# Editing a helical minibinder against myoglobin

Target, myoglobin: MGLSDGEWQLVLNAWGKVETDVAGHGQEVLIRLFTGHPETLEKFDKFKHLKTEAEMKASEDLKKHGNTVLTALGGILKKKGHHEAEVKHLAESHANKHKIPVKYLEFISDAIIHVLHDKHPSDFGADAQAAMSKALELFRNEMAAQYKVLGFHG

Starting binder, 94 residues: NEERRREKRRLIRIMRELIREIRREAGEDDREAIRILRLIREEVDDIDEEGGDGDFDALMMLFELLLLLRRAVRIERRRRRRRRRRRRRRREEQ

This is the structural model for those sequences.
């Protein structure tokens, strides 16, 4: 069972706040990812030289990458949100059973929730947070199912 | 590591093919999908130009987004075709 119409409304409304400054939100998401999970930073040759949060904030490449990630995710949310209201998803149940780890999406999901809470506390209440967490989990489960089909390990 | 370099080149090739597939499925009217694909393509090209076996996890993150986008584009395309059929049937019934 996917998200309800009301849950999708909460998600899309919260994402509307991200759209006031996608690059800025993306920058903060990546900074939280890298400071909270320093091992992930070491895997990004473009960013692994950044030693402090101040250096991360000054990096145009980091901001560009954050913009790409959040712009893509926002487009995906909008497309699925409009369609999900018309279709029930049994496939999400099957993806949950396989539980193939998609480590970076999990870390980014937590970072997105945190950044939304910090930047929009009056507009991102408990119901919106739960709905966003649920939407991001559905995306992670779909990804895990697609990794299995494609034969990637990860 | 030569194995990682080989895997990286394979992933880049797959991602470029997937970008072309999604672009074709989205069509020229889906400007949002086109913009997303251009952004991802630019990052993939930058990583490919740098060479070596680095940034594999960055590519995997972008690949994950491409897979999600492909599904979202297919869902929206099906919705658009249903709306066009409904409008055509109403005109034919008039």

The site on myoglobin was largely helical. It combined nonpolar residues such as Val69, Ile76, Leu105 and Met143 with polar ones such as His65 and Thr68, flanked by loops carrying Asp45, Lys46 and Lys79. The binder met it mainly through its second and third helices. All structures and binding effects described here were computed, and none was measured.

Each round was compared with the working design, the best one up to that point. Edited positions always belong to the binder.

## Round 1: Glu43Lys and Asp55Asn

Glu43Lys with Asp55Asn was predicted to destabilize the complex greatly. Glu43, in helix 2, had hydrogen-bonded to the target's His65 and Thr68, while Asp55, in a loop, had bonded to the backbone of target Asp45. The variant had no reliable pose, so its contacts were unknown, but lysine could not have replaced glutamate as a hydrogen-bond acceptor.

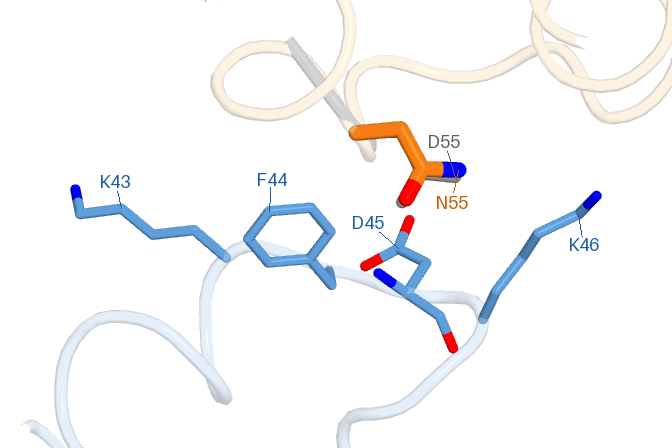
Asp55Asn laid onto the earlier pose, with the old side chain gray, the new one orange, and target residues Lys43 to Lys46 blue. Only one of the repeated predictions is pictured each time, with dashes for its possible hydrogen bonds; the text counts only contacts that most of the models share.

## Round 2: Glu50Ala and Asp55Leu

The variant carrying Glu50Ala and Asp55Leu was predicted to bind worse. Glu50, in helix 2, had rested against target Lys46. Both edits removed a carboxylate beside the same target loop, which may have cost polar interactions, although the new binding geometry was uncertain.

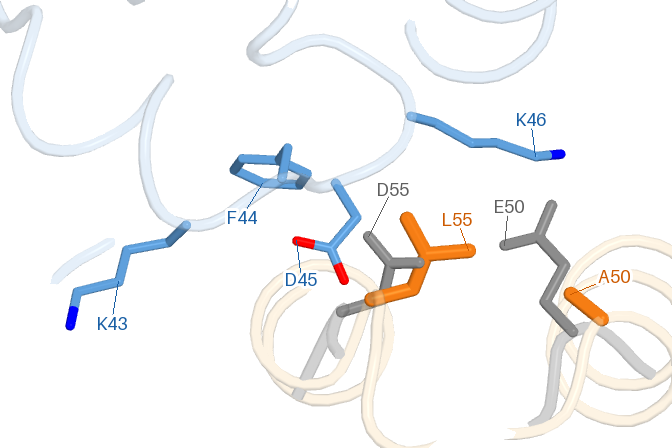
Asp55Leu and Glu50Ala near target Lys43, Phe44, Asp45 and Lys46.

## Round 3: Glu43Asp and Asp55Met

Glu43Asp and Asp55Met together were predicted to destabilize the complex. Aspartate kept the charge at position 43 but may have been too short to reach target His65 and Thr68, and methionine was poorly suited to hydrogen bonding. Without a dependable pose, neither explanation could be checked.

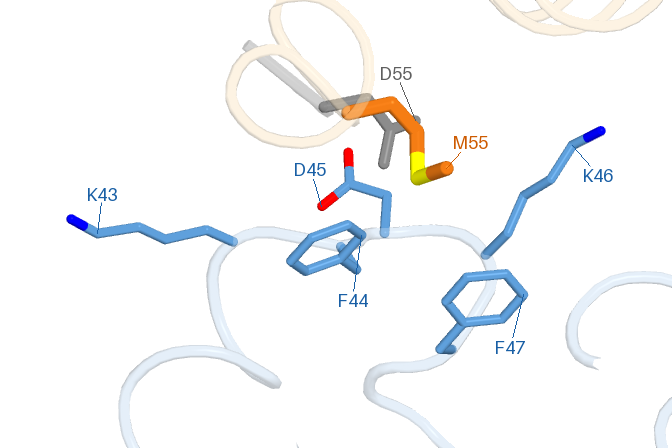
Asp55Met beside target residues Lys43 to Phe47.

## Round 4: Leu65Tyr and Arg78Tyr

For Leu65Tyr and Arg78Tyr, both in helix 3, the prediction was worse binding. Leu65 had nestled against target Val69 and Ala72, whereas Arg78 had no consistent partner on myoglobin. A bulky ring with a hydroxyl may have fitted that nonpolar patch poorly, though the variant could not be placed with confidence.

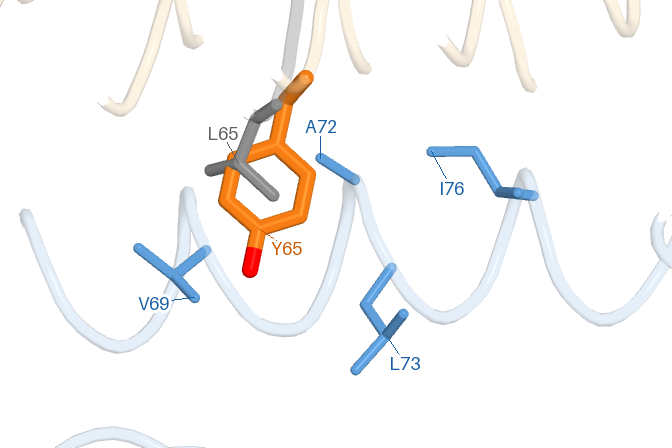
Leu65Tyr among target Val69, Ala72, Leu73 and Ile76.

## Round 5: Glu50Ala and Glu64Asp

Combining Glu50Ala with Glu64Asp was predicted to destabilize the complex. Glu64, in helix 3, had lain against target Val102, Leu105, Met143 and Tyr147, hydrogen-bonding to the tyrosine. Aspartate would have kept a charge in these oily surroundings while offering less reach. The pose was again unresolved, and Glu50Ala may have contributed.

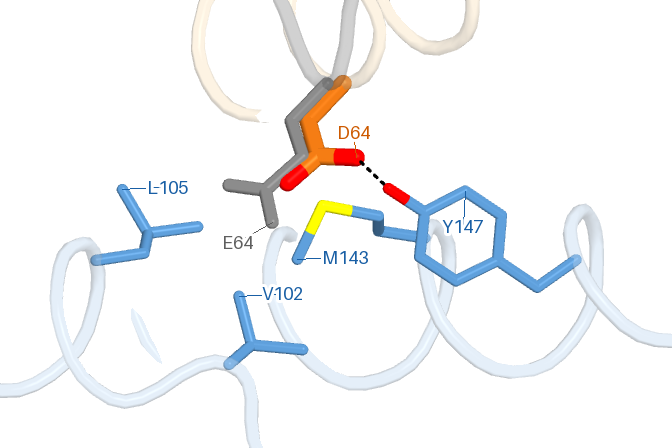
Glu64Asp with target Val102, Leu105, Met143 and Tyr147.

## Round 6: Arg35Ser and Glu43Lys

With Arg35Ser and Glu43Lys, the binder was predicted to bind far worse. Arg35, in helix 2, had only grazed target Thr71. No trustworthy pose emerged, but both variants containing Lys43 had now fallen steeply, casting suspicion on the charge reversal opposite target His65 and Thr68.

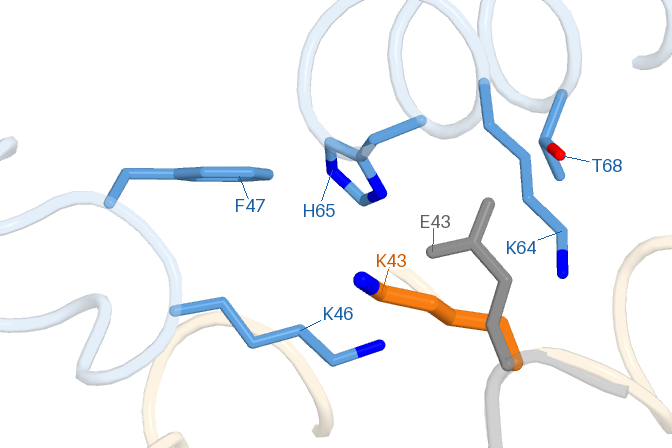
Glu43Lys laid onto the earlier pose, near target Lys64, His65 and Thr68.

## Round 7: Glu64Met and Ile75Ala

Glu64Met with Ile75Ala was predicted to stabilize the complex greatly, and both edits entered the working design. Met64 lay against target Met143 and Tyr147, giving up the hydrogen bond and the contacts with target Val102 and Leu105. Further along helix 3, Ile75 had brushed target Lys80, while Ala75 made no lasting contact.

Burying a carboxylate strips away its water, so a neutral, flexible methionine plausibly suited this pocket better than either acid. The edits were not separated, however, and the surroundings also shifted: binder Met60 reached target Phe152, and binder Arg71 no longer sat near the like-charged target Lys80.

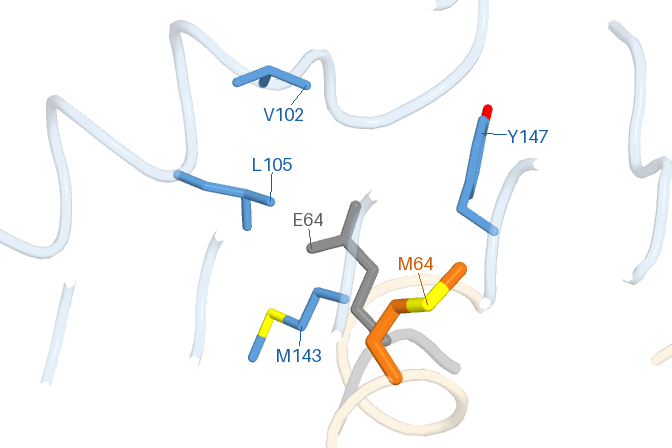
Glu64Met with target Val102, Leu105, Met143 and Tyr147.

## Round 8: Leu62Thr and Leu67Gln

Far worse binding was predicted for Leu62Thr and Leu67Gln in helix 3. Gln67 added a hydrogen bond to target Gln146, which leucine had simply leaned on. The smaller Thr62 lost touch with target His65, and binder Glu43 lost its hold on target Thr68 and its packing against His65. The new bond apparently did not repay those losses.

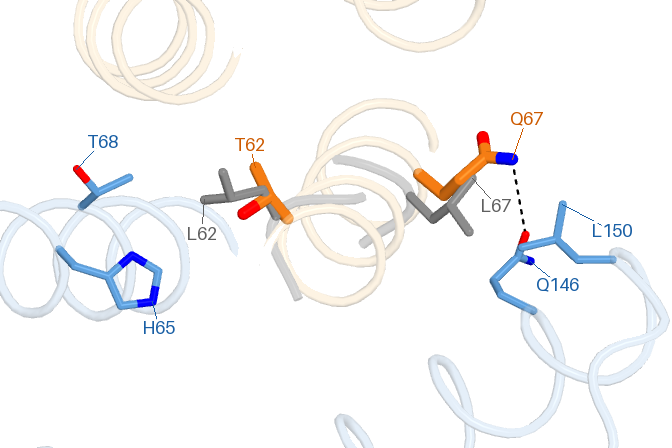
Leu67Gln and Leu62Thr with target His65, Thr68, Gln146 and Leu150.

## Round 9: Ile40Val and Asp46Asn

Ile40Val and Asp46Asn, in helix 2, were predicted to destabilize the complex. Position 40 only skimmed target Thr68 with either side chain. Asp46 had formed a salt bridge with target Lys64, whereas neutral Asn46 made just glancing contact with target Lys46 and Lys64. The lost charge pair was the likelier cause.

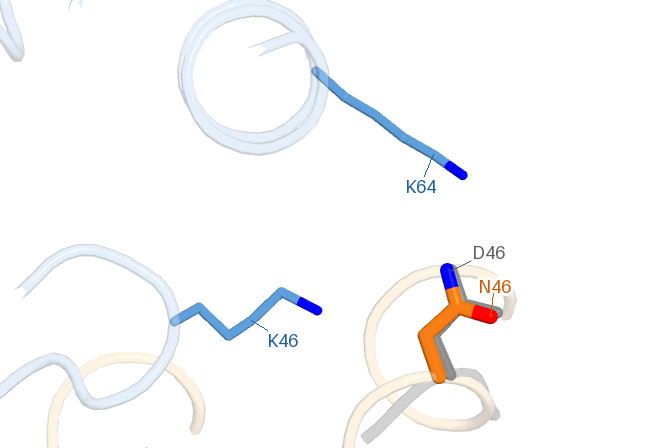
Asp46Asn near target Lys46 and Lys64.

## Round 10: Gly54Ala and Glu76Asp

Gly54Ala with Glu76Asp was predicted to leave binding essentially unchanged, and the edits were not retained. Loop position 54 remained at the fringe of target Asp45. In helix 3, Asp76 preserved the salt bridge to target Lys79, suggesting that the flexible lysine could accommodate a shorter acid.

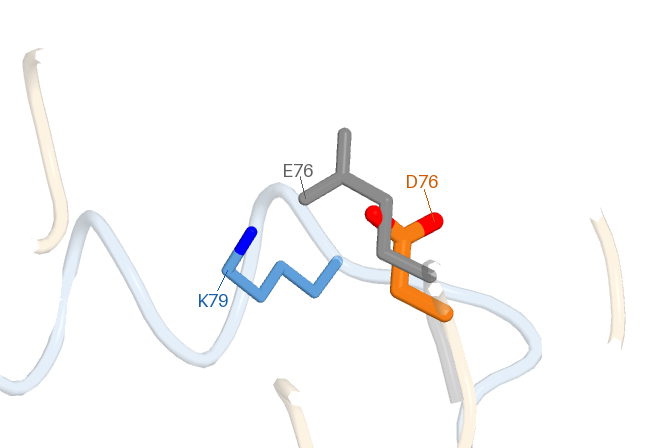
Glu76Asp beside target Lys79.

## Round 11: Ile14Arg and Ala58Met

The binder with Ile14Arg and Ala58Met was predicted to bind better and became the working design. Ala58, in helix 3, had touched only target Phe44, but Met58 extended to target Lys46, Phe47 and His65 as well. In helix 1, Arg14 gave up a faint contact with target Phe152. Filling space beside the aromatic rings was the more plausible source of the gain, although it was not tested alone.

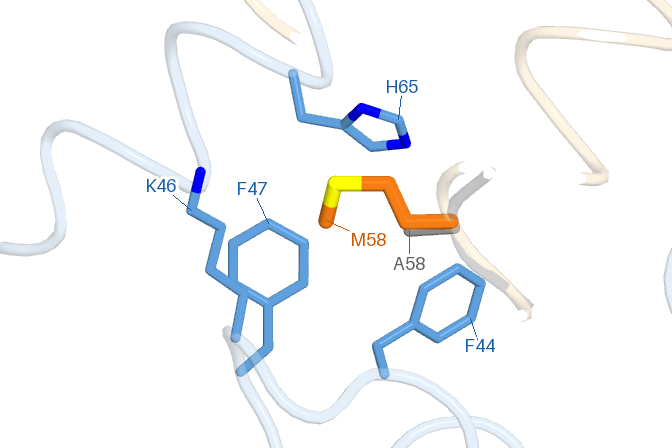
Ala58Met among target Phe44, Lys46, Phe47 and His65.

## Round 12: Glu43Phe and Phe63Leu

Glu43Phe and Phe63Leu were predicted to destabilize the complex severely. Phenylalanine could not reproduce the hydrogen bonds from Glu43 to target His65 and Thr68, and leucine offered less surface where Phe63, in helix 3, had met target Leu150. These remained inferences, since no credible pose was found.

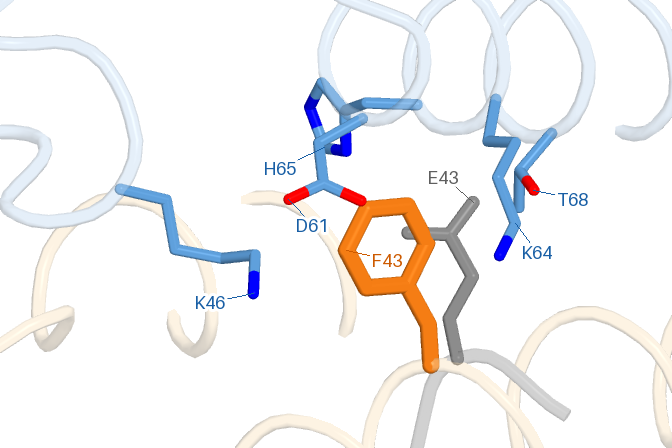
Glu43Phe near target Lys64, His65 and Thr68.

## Round 13: Leu39Thr and Leu68Tyr

Pairing Leu39Thr with Leu68Tyr gave a variant predicted to bind far worse. In helix 3, Tyr68 kept leucine's contacts with target Ile76, Glu142 and Met143, reached target Phe139, and hydrogen-bonded to target His83. Yet Thr39, in helix 2, lost target Thr71, as did binder Ile36, and binder Asp55 loosened its grip on the target loop. The larger ring may have displaced the binder, or the smaller threonine may have undermined helix 2's packing.

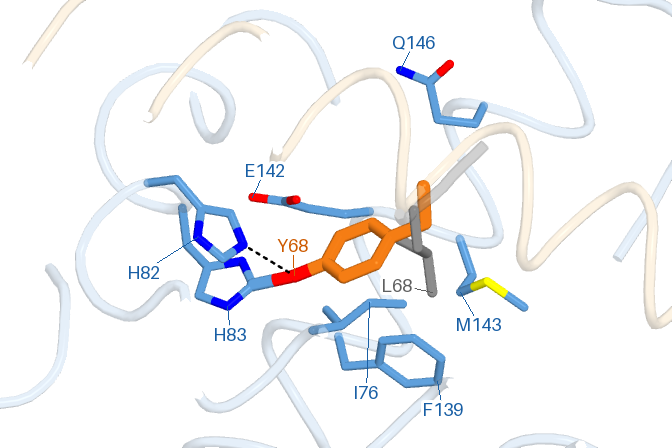
Leu68Tyr with target Ile76, His83, Phe139, Glu142 and Met143.

## Round 14: Asp57Glu and Met61Phe

Asp57Glu and Met61Phe, in helix 3, were predicted to stabilize the complex and were carried forward. Position 57 moved from target Lys43 to Ile100. Met61 had touched target Phe44 and Ile108; Phe61 left Phe44 but lay among target Val69, Pro101, Tyr104, Leu105, Ile108 and Met143. A broad, nonpolar ring probably filled this cavity more completely, although neighboring binder residues shed some contacts and Glu57 may have shared the credit.

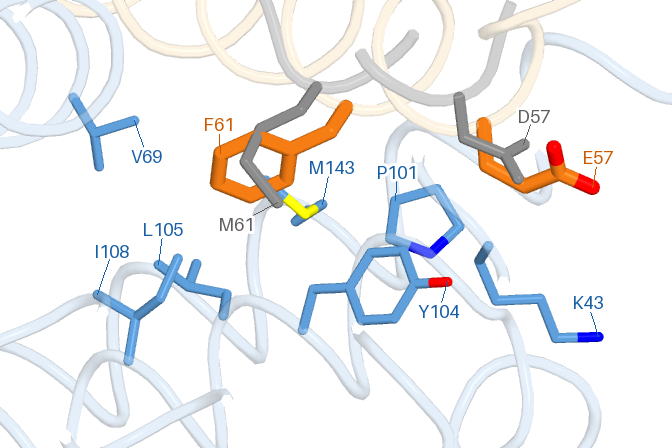
Met61Phe and Asp57Glu with target residues including Lys43, Val69, Tyr104, Leu105 and Ile108.

## Round 15: Asp30Trp and Leu68Val

Worse binding was predicted for Asp30Trp with Leu68Val. Loop residue Trp30 rested on target Lys79 but could not keep aspartate's salt bridge. Val68 retained target Glu142 and Met143 and added Ile76. Nearby packing rearranged, with binder Leu65 gaining contacts while binder Phe61, Leu69 and Ala72 lost some. Either the missing charge or this rearrangement could have been responsible.

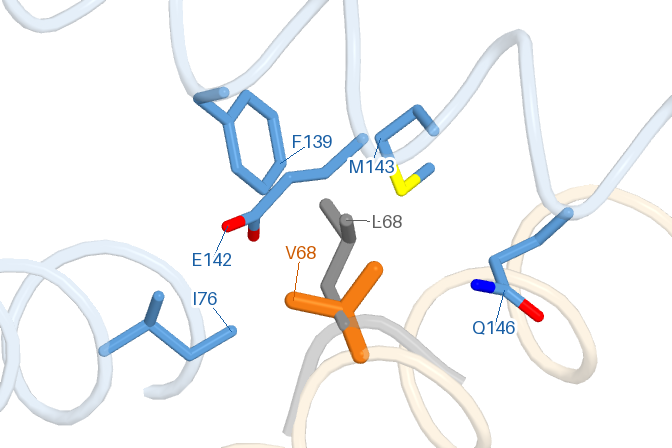
Leu68Val with target Ile76, Phe139, Glu142 and Met143.

## The final design

The best design came from round 14: NEERRREKRRLIRRMRELIREIRREAGEDDREAIRILRLIREEVDDIDEEGGDGDFEMLMFLFMLLLLLRRAVRAERRRRRRRRRRRRRRREEQ

It carried Ile14Arg, Asp57Glu, Ala58Met, Met61Phe, Glu64Met and Ile75Ala. It was predicted to bind far better than the starting binder, and its interface was modelled with confidence.

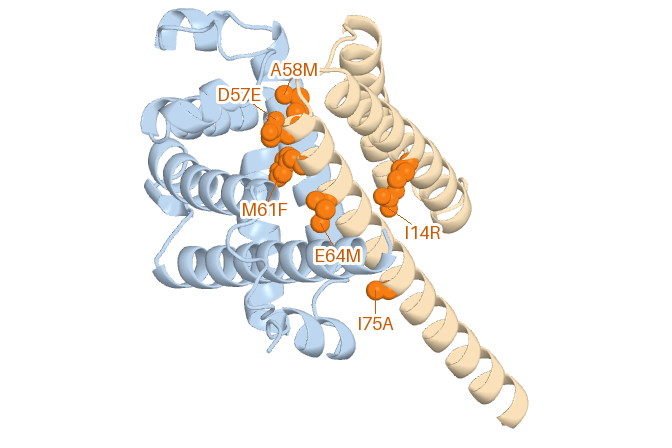
The final complex, with myoglobin pale blue, the binder pale orange, and changed side chains as orange spheres.

## What this target wants

The predictions favored a nonpolar face on binder helix 3: methionine at 58 against target Phe44 and Phe47, phenylalanine at 61 beside target Tyr104 and Leu105, and methionine rather than an acid at 64, near target Met143 and Tyr147. Leucines at binder positions 39, 62, 65, 67 and 68 were best left in place.

Around this core, they favored keeping the binder's acids: Glu43 for target His65 and Thr68, Asp55 for the target loop backbone, Asp46 near target Lys64, and Asp30 and either acid at 76 for target Lys79.

Because edits came in pairs, these preferences were inferred. The changes to avoid appeared to be replacing Glu43, removing the charge from a salt bridge, and exchanging interface leucines for polar side chains, even when these offered a new hydrogen bond.